# Reading a nanobody's interface with ribosomal protein uL22

The surface this nanobody covers on large ribosomal subunit protein uL22, from Alphaproteobacteria, consists of two helices and a neighbouring loop. Hydrophobic side chains lie among lysines and acidic residues.

Target sequence: METKTAQAILKSIRVSPRKLDLLAAKIRGMKVDKAIAYLTFSPKRSAKDVKKNLLSAIANAENNHNMDIDRLYVREAFVGPGIKLKRFQARAKGKAGSIHKVFSHLSIKVSEKEV

Starting nanobody: QVQLVESGGGLVQAGGSLRLSCTASGRTDSILYMAWFRQAPGKEREFLATVFWRSGTTYYMDSVKGRFTISRDKGKNTVYLQMDSLKPEDTAVYYCTAIRLGGGPDEYWGQGTQVTVSS

Predicted complex (target, then binder):
Amino acid sequence: METKTAQAILKSIRVSPRKLDLLAAKIRGMKVDKAIAYLTFSPKRSAKDVKKNLLSAIANAENNHNMDIDRLYVREAFVGPGIKLKRFQARAKGKAGSIHKVFSHLSIKVSEKEV
Amino acid sequence: QVQLVESGGGLVQAGGSLRLSCTASGRTDSILYMAWFRQAPGKEREFLATVFWRSGTTYYMDSVKGRFTISRDKGKNTVYLQMDSLKPEDTAVYYCTAIRLGGGPDEYWGQGTQVTVSS
Repeated sequence: METKTAQAILKSIRVSPRKLDLLAAKIRGMKVDKAIAYLTFSPKRSAKDVKKNLLSAIANAENNHNMDIDRLYVREAFVGPGIKLKRFQARAKGKAGSIHKVFSHLSIKVSEKEV
Repeated sequence: QVQLVESGGGLVQAGGSLRLSCTASGRTDSILYMAWFRQAPGKEREFLATVFWRSGTTYYMDSVKGRFTISRDKGKNTVYLQMDSLKPEDTAVYYCTAIRLGGGPDEYWGQGTQVTVSS
């Protein structure tokens, strides 16, 4: 049988891929209701971004694929590196500083569990 | 759109109980879940409990588990928060929220209801 999936991608999340992957790994395989609750409880700032992406994947599942929301689970939660921004701050003559901002992107796929 | 109206707040003595209600109206056919939050003066909003609308599955913050119970009545489009063994630390504005998925996720909030627990 073919497994239906629905996906959402959120780019340019301002957190390192390693930190974001800790959240992604926790929700991987969870039913979507448990994953939503876990992300809502989390004190981590990036949990709001992960929750937003998960809700978008669920909305795609309902709207575009006619999936049963009550049967959905997180099939994939993949974190990839995003753009790394380097910035120089001008200082007194003879010295410049380098500032790094790290971004990630997150792909979430949801699928219906087999009965 | 969805409108949320909270009721049931008030003044109660420590150790007492209150039951909050929140009724949803408007486009309620795509509600995924409803939840309760609270906000004490000078603090950030705090999640308390959620109930998923179709399944009835519930989740609670550990600090209120055993004292607070969320439930829903689908026929009345109403979610409840039963609060028992109330403490002065539970004094806050309590907010009802709903997530609706139709066309994309939308989050709705009520105006809040004040709960005051006196010693």

Every structure here, and every gain, loss or tie, is computed rather than measured. Residues are numbered sequentially along each chain, without an antibody numbering scheme. Each trial alters the binder's parent sequence, meaning the best design so far.

1. Q: How does Y59R change predicted affinity for the target? A: It probably lowers it sharply. In CDR2, Tyr59 lies against the target's Asp33, Lys34 and Ala37, hydrogen bonding to Asp33 and the Lys34 backbone. The arginine variant has no reliable placement, suggesting that a flexible, charged chain cannot replace this ring.

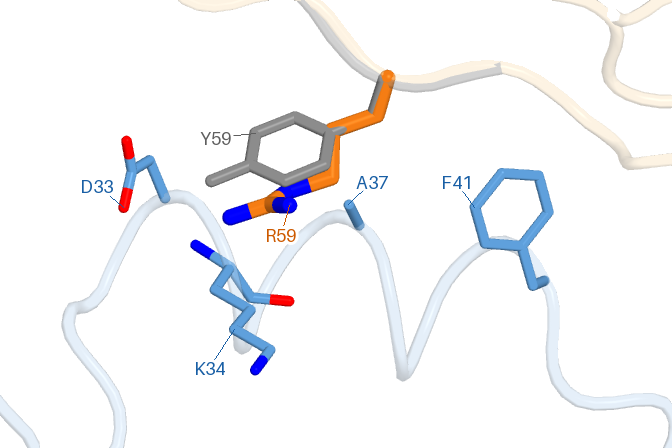
Y59R, laid onto the parent's pose near target Asp33, Lys34 and Ala37, with the old side chain gray, the new one orange and target residues blue. Only one of the repeated predictions is pictured each time, with dashes for its possible hydrogen bonds; a bond that most other predictions lack is treated as absent in the text.

2. Q: Is the I99V variant expected to bind worse? A: No, about equally. Ile99 in CDR3 only grazes the target's Leu55, and the shorter valine makes no consistent contact, so there seems little to lose. The parent stays.

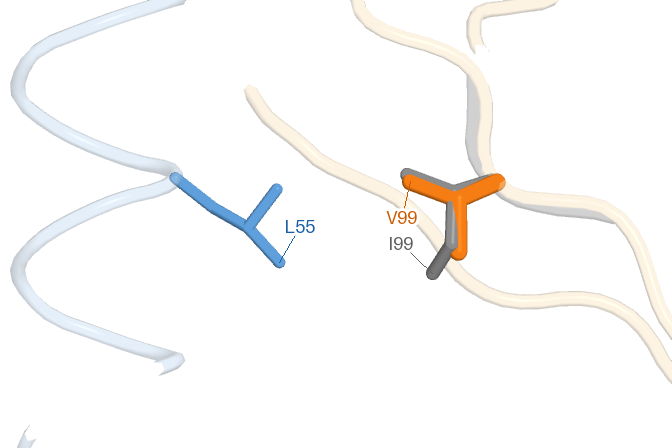
I99V beside target Leu55.

3. Q: Is Y33V/F52Y/T57I predicted to be affinity-enhancing, affinity-reducing or neutral? A: Strongly affinity-reducing. Tyr33 in CDR1 rests on the target's Ile36 and hydrogen bonds to Lys51. In CDR2, Phe52 covers target Asp33 and Ile36, while Thr57 skims Asp33. The variant cannot be docked with confidence, and the three effects cannot be separated.

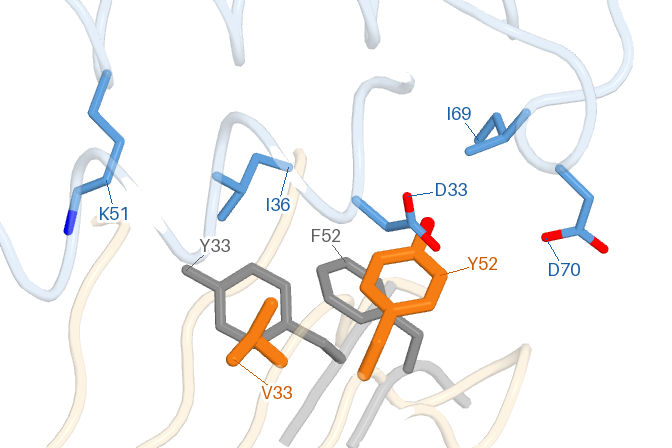
F52Y and Y33V near target Asp33, Ile36 and Lys51.

4. Q: Does L32R/Y33W/R54K retain less predicted affinity than the parent? A: Yes, far less, and its pose is uncertain. Leu32 in CDR1 lightly touches the target's Ile36, Leu55 and Ile69, probably poor surroundings for a charge. Tryptophan also removes the Tyr33 hydroxyl, and lysine replaces Arg54 in CDR2, which forms salt bridges with target Asp68 and Asp70. Any of these could contribute.

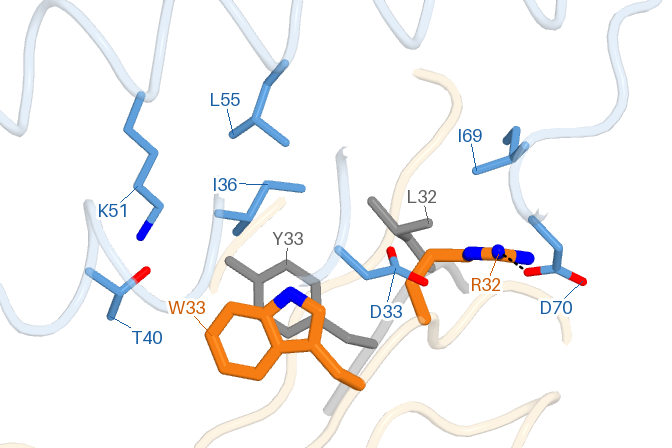
L32R and Y33W near target Ile36, Lys51, Leu55 and Ile69.

5. Q: Does P105L reduce modelled affinity? A: Yes, it seems to decrease. Pro105 in CDR3 sits on the target's Leu55, whereas leucine meets target Lys52 instead. Binder Leu32 and Leu101 gain packing, but this apparently does not compensate for losing proline's fit or its restraint on the loop.

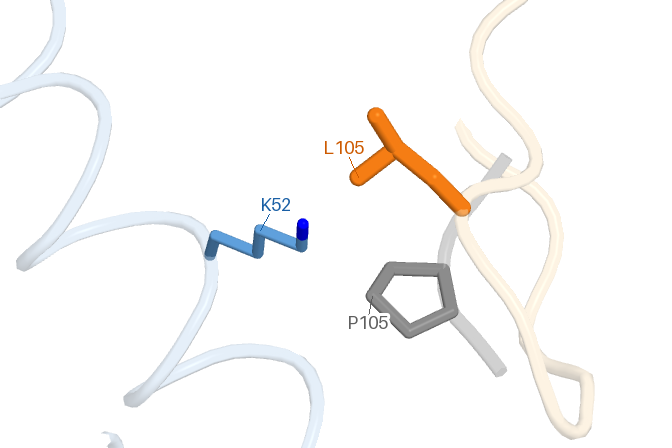
P105L beside target Lys52, with the old binder laid onto the new pose.

6. Q: What does L32Y do to predicted affinity? A: It probably raises it. Where leucine only brushes the surface, tyrosine settles against the target's Ile36, Leu55, Ile58 and Ile69, and binder Leu101 gains contact with Ala59. The larger ring likely fills this hydrophobic patch better. This variant becomes the parent.

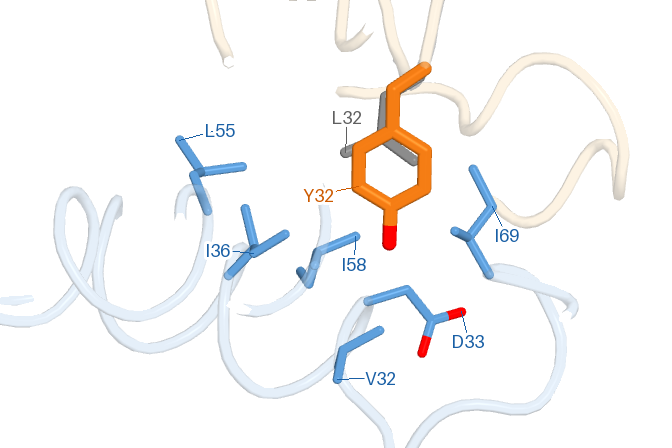
L32Y among target Ile36, Leu55, Ile58 and Ile69.

7. Q: Is R54S/I99V/D106H expected to bind worse? A: No, better. Ser54 trades arginine's salt bridges for a hydrogen bond to the target's Asp70, so those bridges appear dispensable. Val99 rests on target Leu55, as isoleucine does in this parent, and CDR3 position 106 makes no lasting contact either way. The contacts do not explain the gain, and all three substitutions are carried forward together.

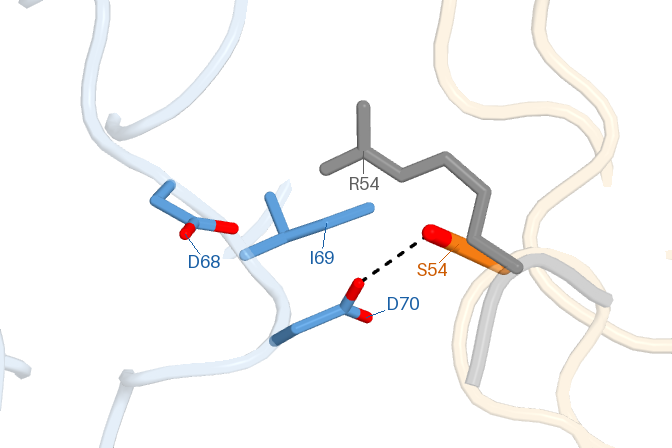
R54S near target Asp68, Ile69 and Asp70.

8. Q: How would the predictions classify L101S? A: Affinity-reducing. Leu101 in CDR3 leans on the target's Ala59, and its backbone hydrogen bonds to Asn63. Serine bonds to Glu62 instead, while binder Tyr33 loses its bond to Lys51. The new polar contact seems a poor exchange for hydrophobic cover.

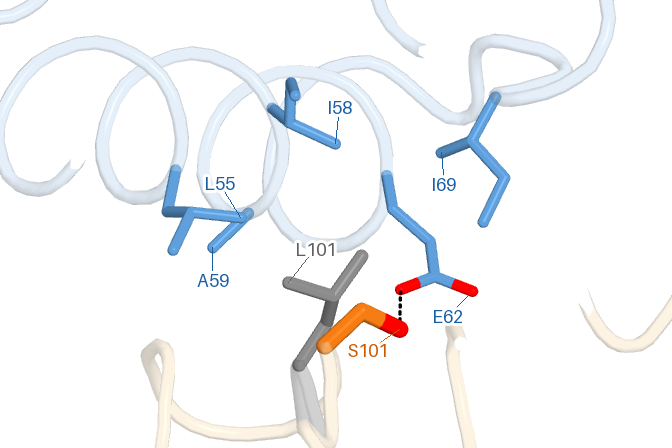
L101S near target Ile58, Ala59 and Glu62.

9. Q: Does S54Y/V99P/G103K retain less computed affinity than the parent? A: Yes, much less. Tyr54 exchanges the Asp70 hydrogen bond for packing on the target's Ile69, Pro99 hardly reaches Leu55, and Lys103 in CDR3 finds no stable partner. The binder shifts: its Tyr32 and Tyr33 gain contacts, but Leu101 and Pro105 lose their packing. A reshaped CDR3 may be part of the cost.

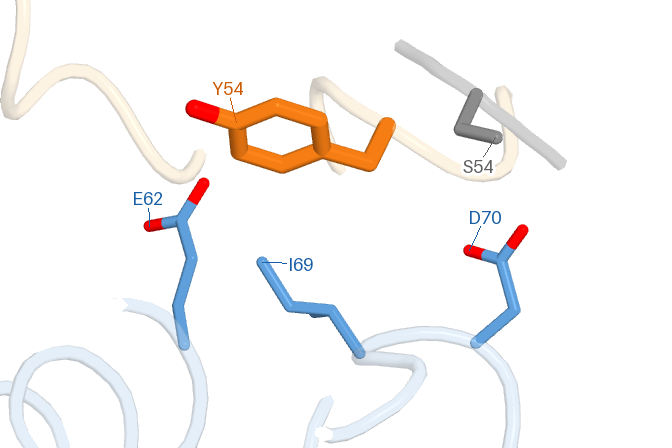
S54Y near target Glu62, Ile69 and Asp70.

10. Q: Does Y59W reduce predicted affinity? A: Yes, it seems to fall. Tryptophan still covers the target's Lys34 and Ala37 but lacks tyrosine's hydrogen bonds, and the bond from binder Tyr33 to Lys51 also disappears. An aromatic ring alone appears insufficient here.

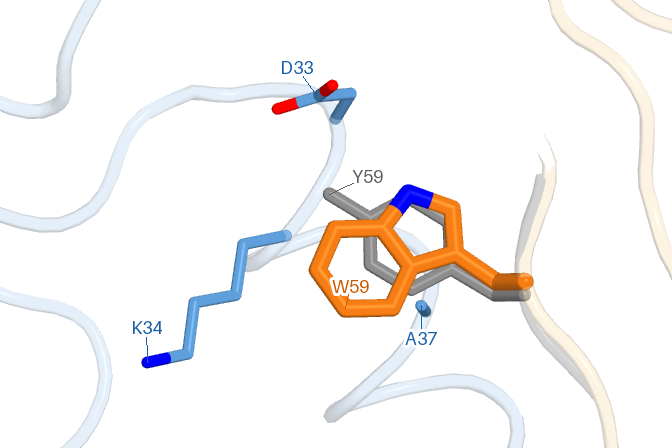
Y59W beside target Asp33, Lys34 and Ala37.

11. Q: How does Y32L/R100S/G102R change modelled affinity? A: It probably leaves it about the same. Leu32 returns to glancing contact with the hydrophobic patch, and neither new CDR3 residue engages the target steadily. Binder Leu101 gains packing on target Ile58 and Glu62, which may offset the missing ring. Tyr32 thus seems not to be essential in every context, but the parent is kept.

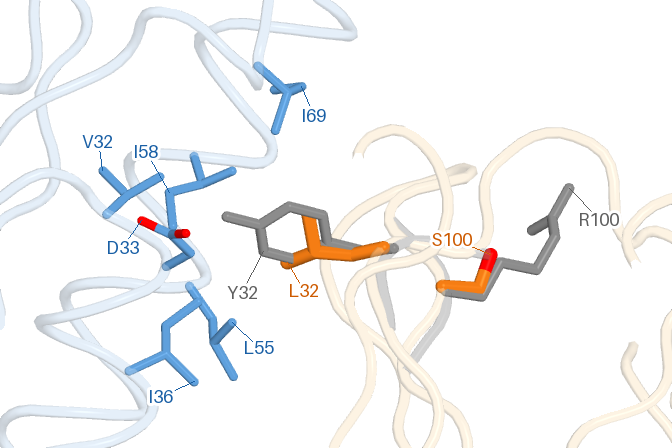
Y32L and R100S, shown with target Ile36, Leu55, Ile58 and Ile69.

12. Q: Is Y33G expected to bind worse? A: Yes, far worse. Glycine gives up both the packing on the target's Ile36 and the hydrogen bond to Lys51. Binder Pro105 also leaves target Leu55 and Ser56. New CDR3 contacts, including a salt bridge from Glu107 to Lys51, do not make up the loss, suggesting that Tyr33 is an anchor.

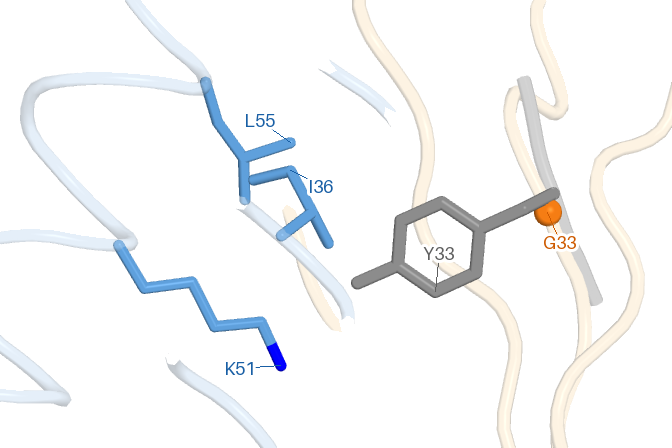
Y33G near target Ile36, Lys51 and Leu55.

13. Q: Is F52T computed to be enhancing, reducing or neutral for affinity? A: Strongly reducing, with no dependable pose. Phe52 lays a broad face over the target's Asp33 and Ile36, and a small, polar threonine probably cannot span that surface.

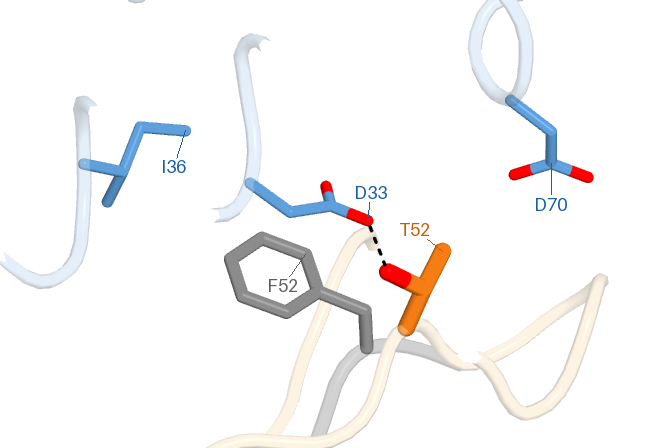
F52T near target Asp33, Ile36 and Asp70.

14. Q: Does F52R/S55Y/L101Q retain less predicted affinity than the parent? A: Yes, far less. Polar side chains replace Phe52 and Leu101, which cover target Ile36 and Ala59, and a bulky ring replaces CDR2's Ser55 at the fringe of Asp70. No convincing complex emerges. This fits the earlier single substitutions at 52 and 101, without isolating a cause.

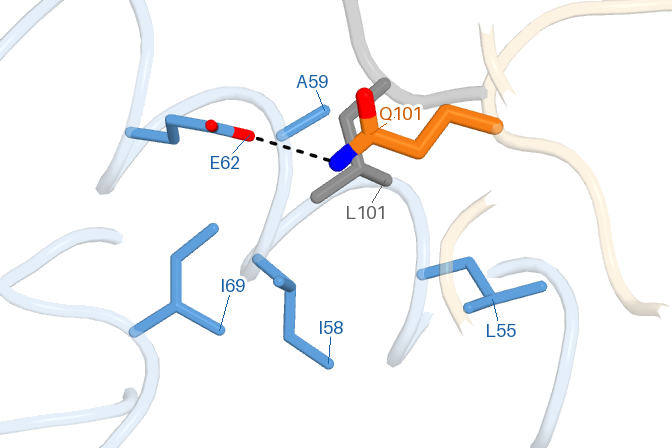
L101Q near target Ile58, Ala59 and Glu62.

15. Q: Does S54W/Y59H/G102R reduce modelled affinity? A: Yes, it seems to drop steeply. Trp54 merely brushes the target's Asp70, losing serine's hydrogen bond. His59 preserves tyrosine's packing and its bond to Asp33, but not the bond to the Lys34 backbone. Arg102, like glycine, just skims Asn63. The CDR2 changes are the likelier causes, since Arg102 also appears in the neutral trial 11.

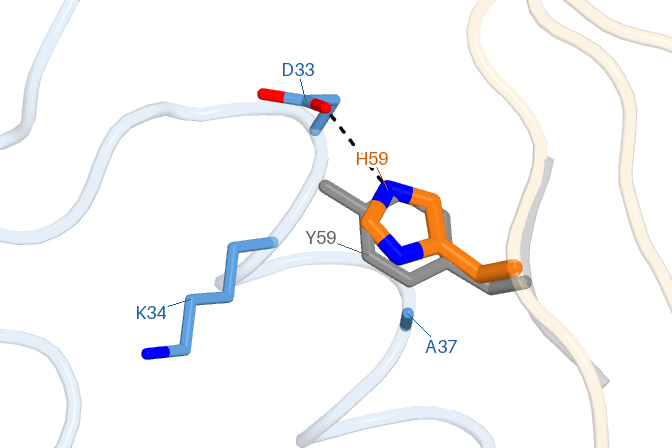
Y59H beside target Asp33, Lys34 and Ala37.

16. Q: How does S54F/Y59T/P105W change predicted affinity? A: It probably lowers it greatly. Phe54 cannot hydrogen bond to the target's Asp70, and Thr59 keeps only the Ala37 contact. Trp105 spreads over target Lys52, Leu55 and Ser56 and bonds to Ser56, though binder Val99 leaves Leu55. The CDR2 losses may outweigh whatever tryptophan adds.

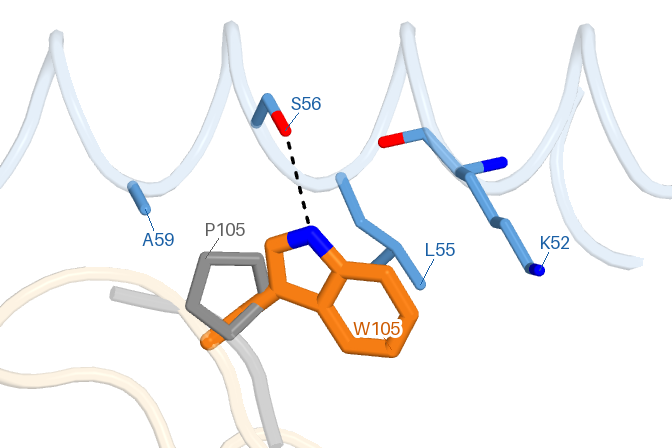
P105W near target Lys52, Leu55 and Ser56.

17. Q: Is Y32K/L101Y/P105Y expected to bind worse? A: Yes, much worse, and its placement is unresolved. Lysine brings a charge to the position facing the target's Leu55, Ile58 and Ile69, while two larger rings replace CDR3 residues resting on the same helix as Leu55. Charge mismatch and crowding are both plausible.

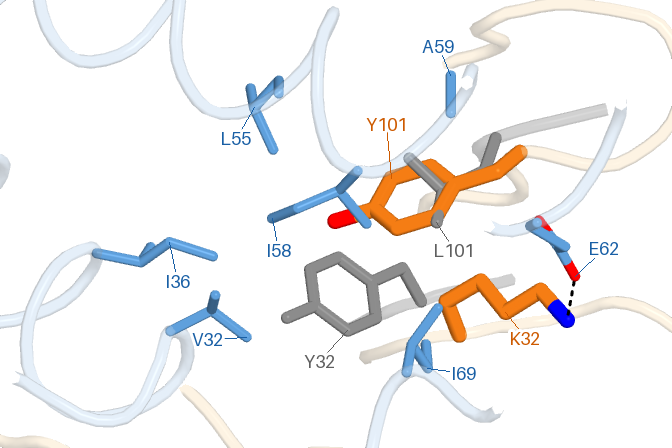
L101Y and Y32K near target Leu55, Ile58, Ala59 and Ile69.

18. Q: How would the predictions classify L101F? A: Affinity-reducing. Phenylalanine reaches the target's Leu55 and Ile58 as well as Ala59, but the backbone bond to Asn63 goes, and binder Val99 and Pro105 lose their packing. The ring seems to gain ground at its neighbours' expense.

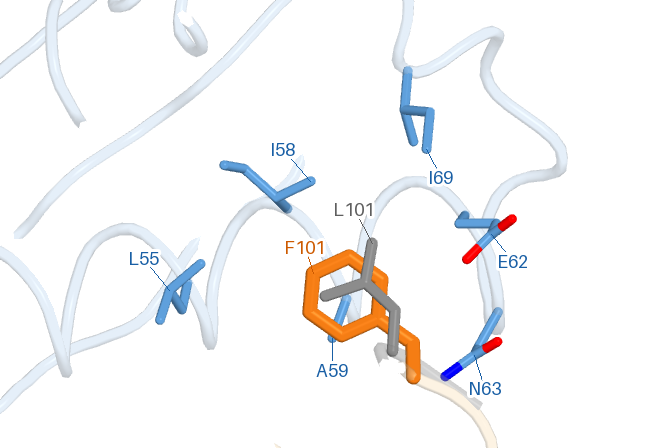
L101F among target Leu55, Ile58, Ala59 and Asn63.

The best design overall comes from trial 7 and carries L32Y/R54S/I99V/D106H. It is predicted to bind far better than the starting nanobody, through a confidently modelled interface.

Final nanobody: QVQLVESGGGLVQAGGSLRLSCTASGRTDSIYYMAWFRQAPGKEREFLATVFWSSGTTYYMDSVKGRFTISRDKGKNTVYLQMDSLKPEDTAVYYCTAVRLGGGPHEYWGQGTQVTVSS

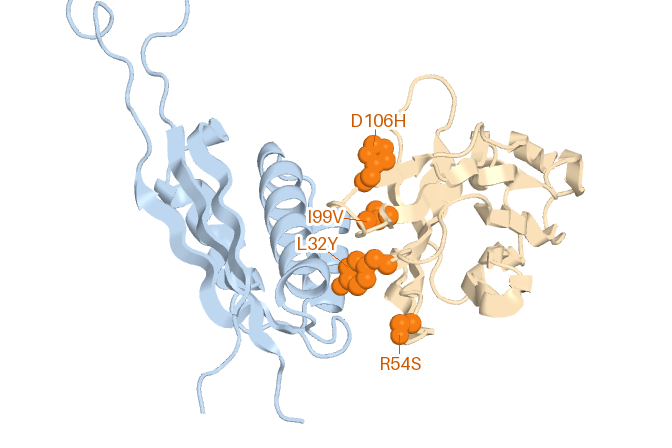
The final complex, with the target pale blue, the binder pale orange and side chains that differ from the start as orange spheres.

The predictions favor aromatic binder residues along the helix bearing target Asp33 and Ile36: Tyr33 to cover Ile36 and reach Lys51, Phe52 to span Asp33 and Ile36, and Tyr59 to combine packing with hydrogen bonds. Framework Phe37, Phe47 and Met61 cover target Thr40 and Phe41, though no trial varies them.

On the other helix, they favor tyrosine at binder position 32 for the Leu55, Ile58 and Ile69 patch, with leucine tolerated in one combination. CDR3 does best with modest hydrophobic residues: valine or isoleucine at 99, leucine at 101 and proline at 105. At 54, a small serine bonding to target Asp70 suffices.

The changes to avoid are shrinking Tyr33 or Phe52, replacing Tyr59, and making Leu101 polar or aromatic. Positive charge at 32 and large rings at 54 also look unfavorable, although both appear only alongside other substitutions.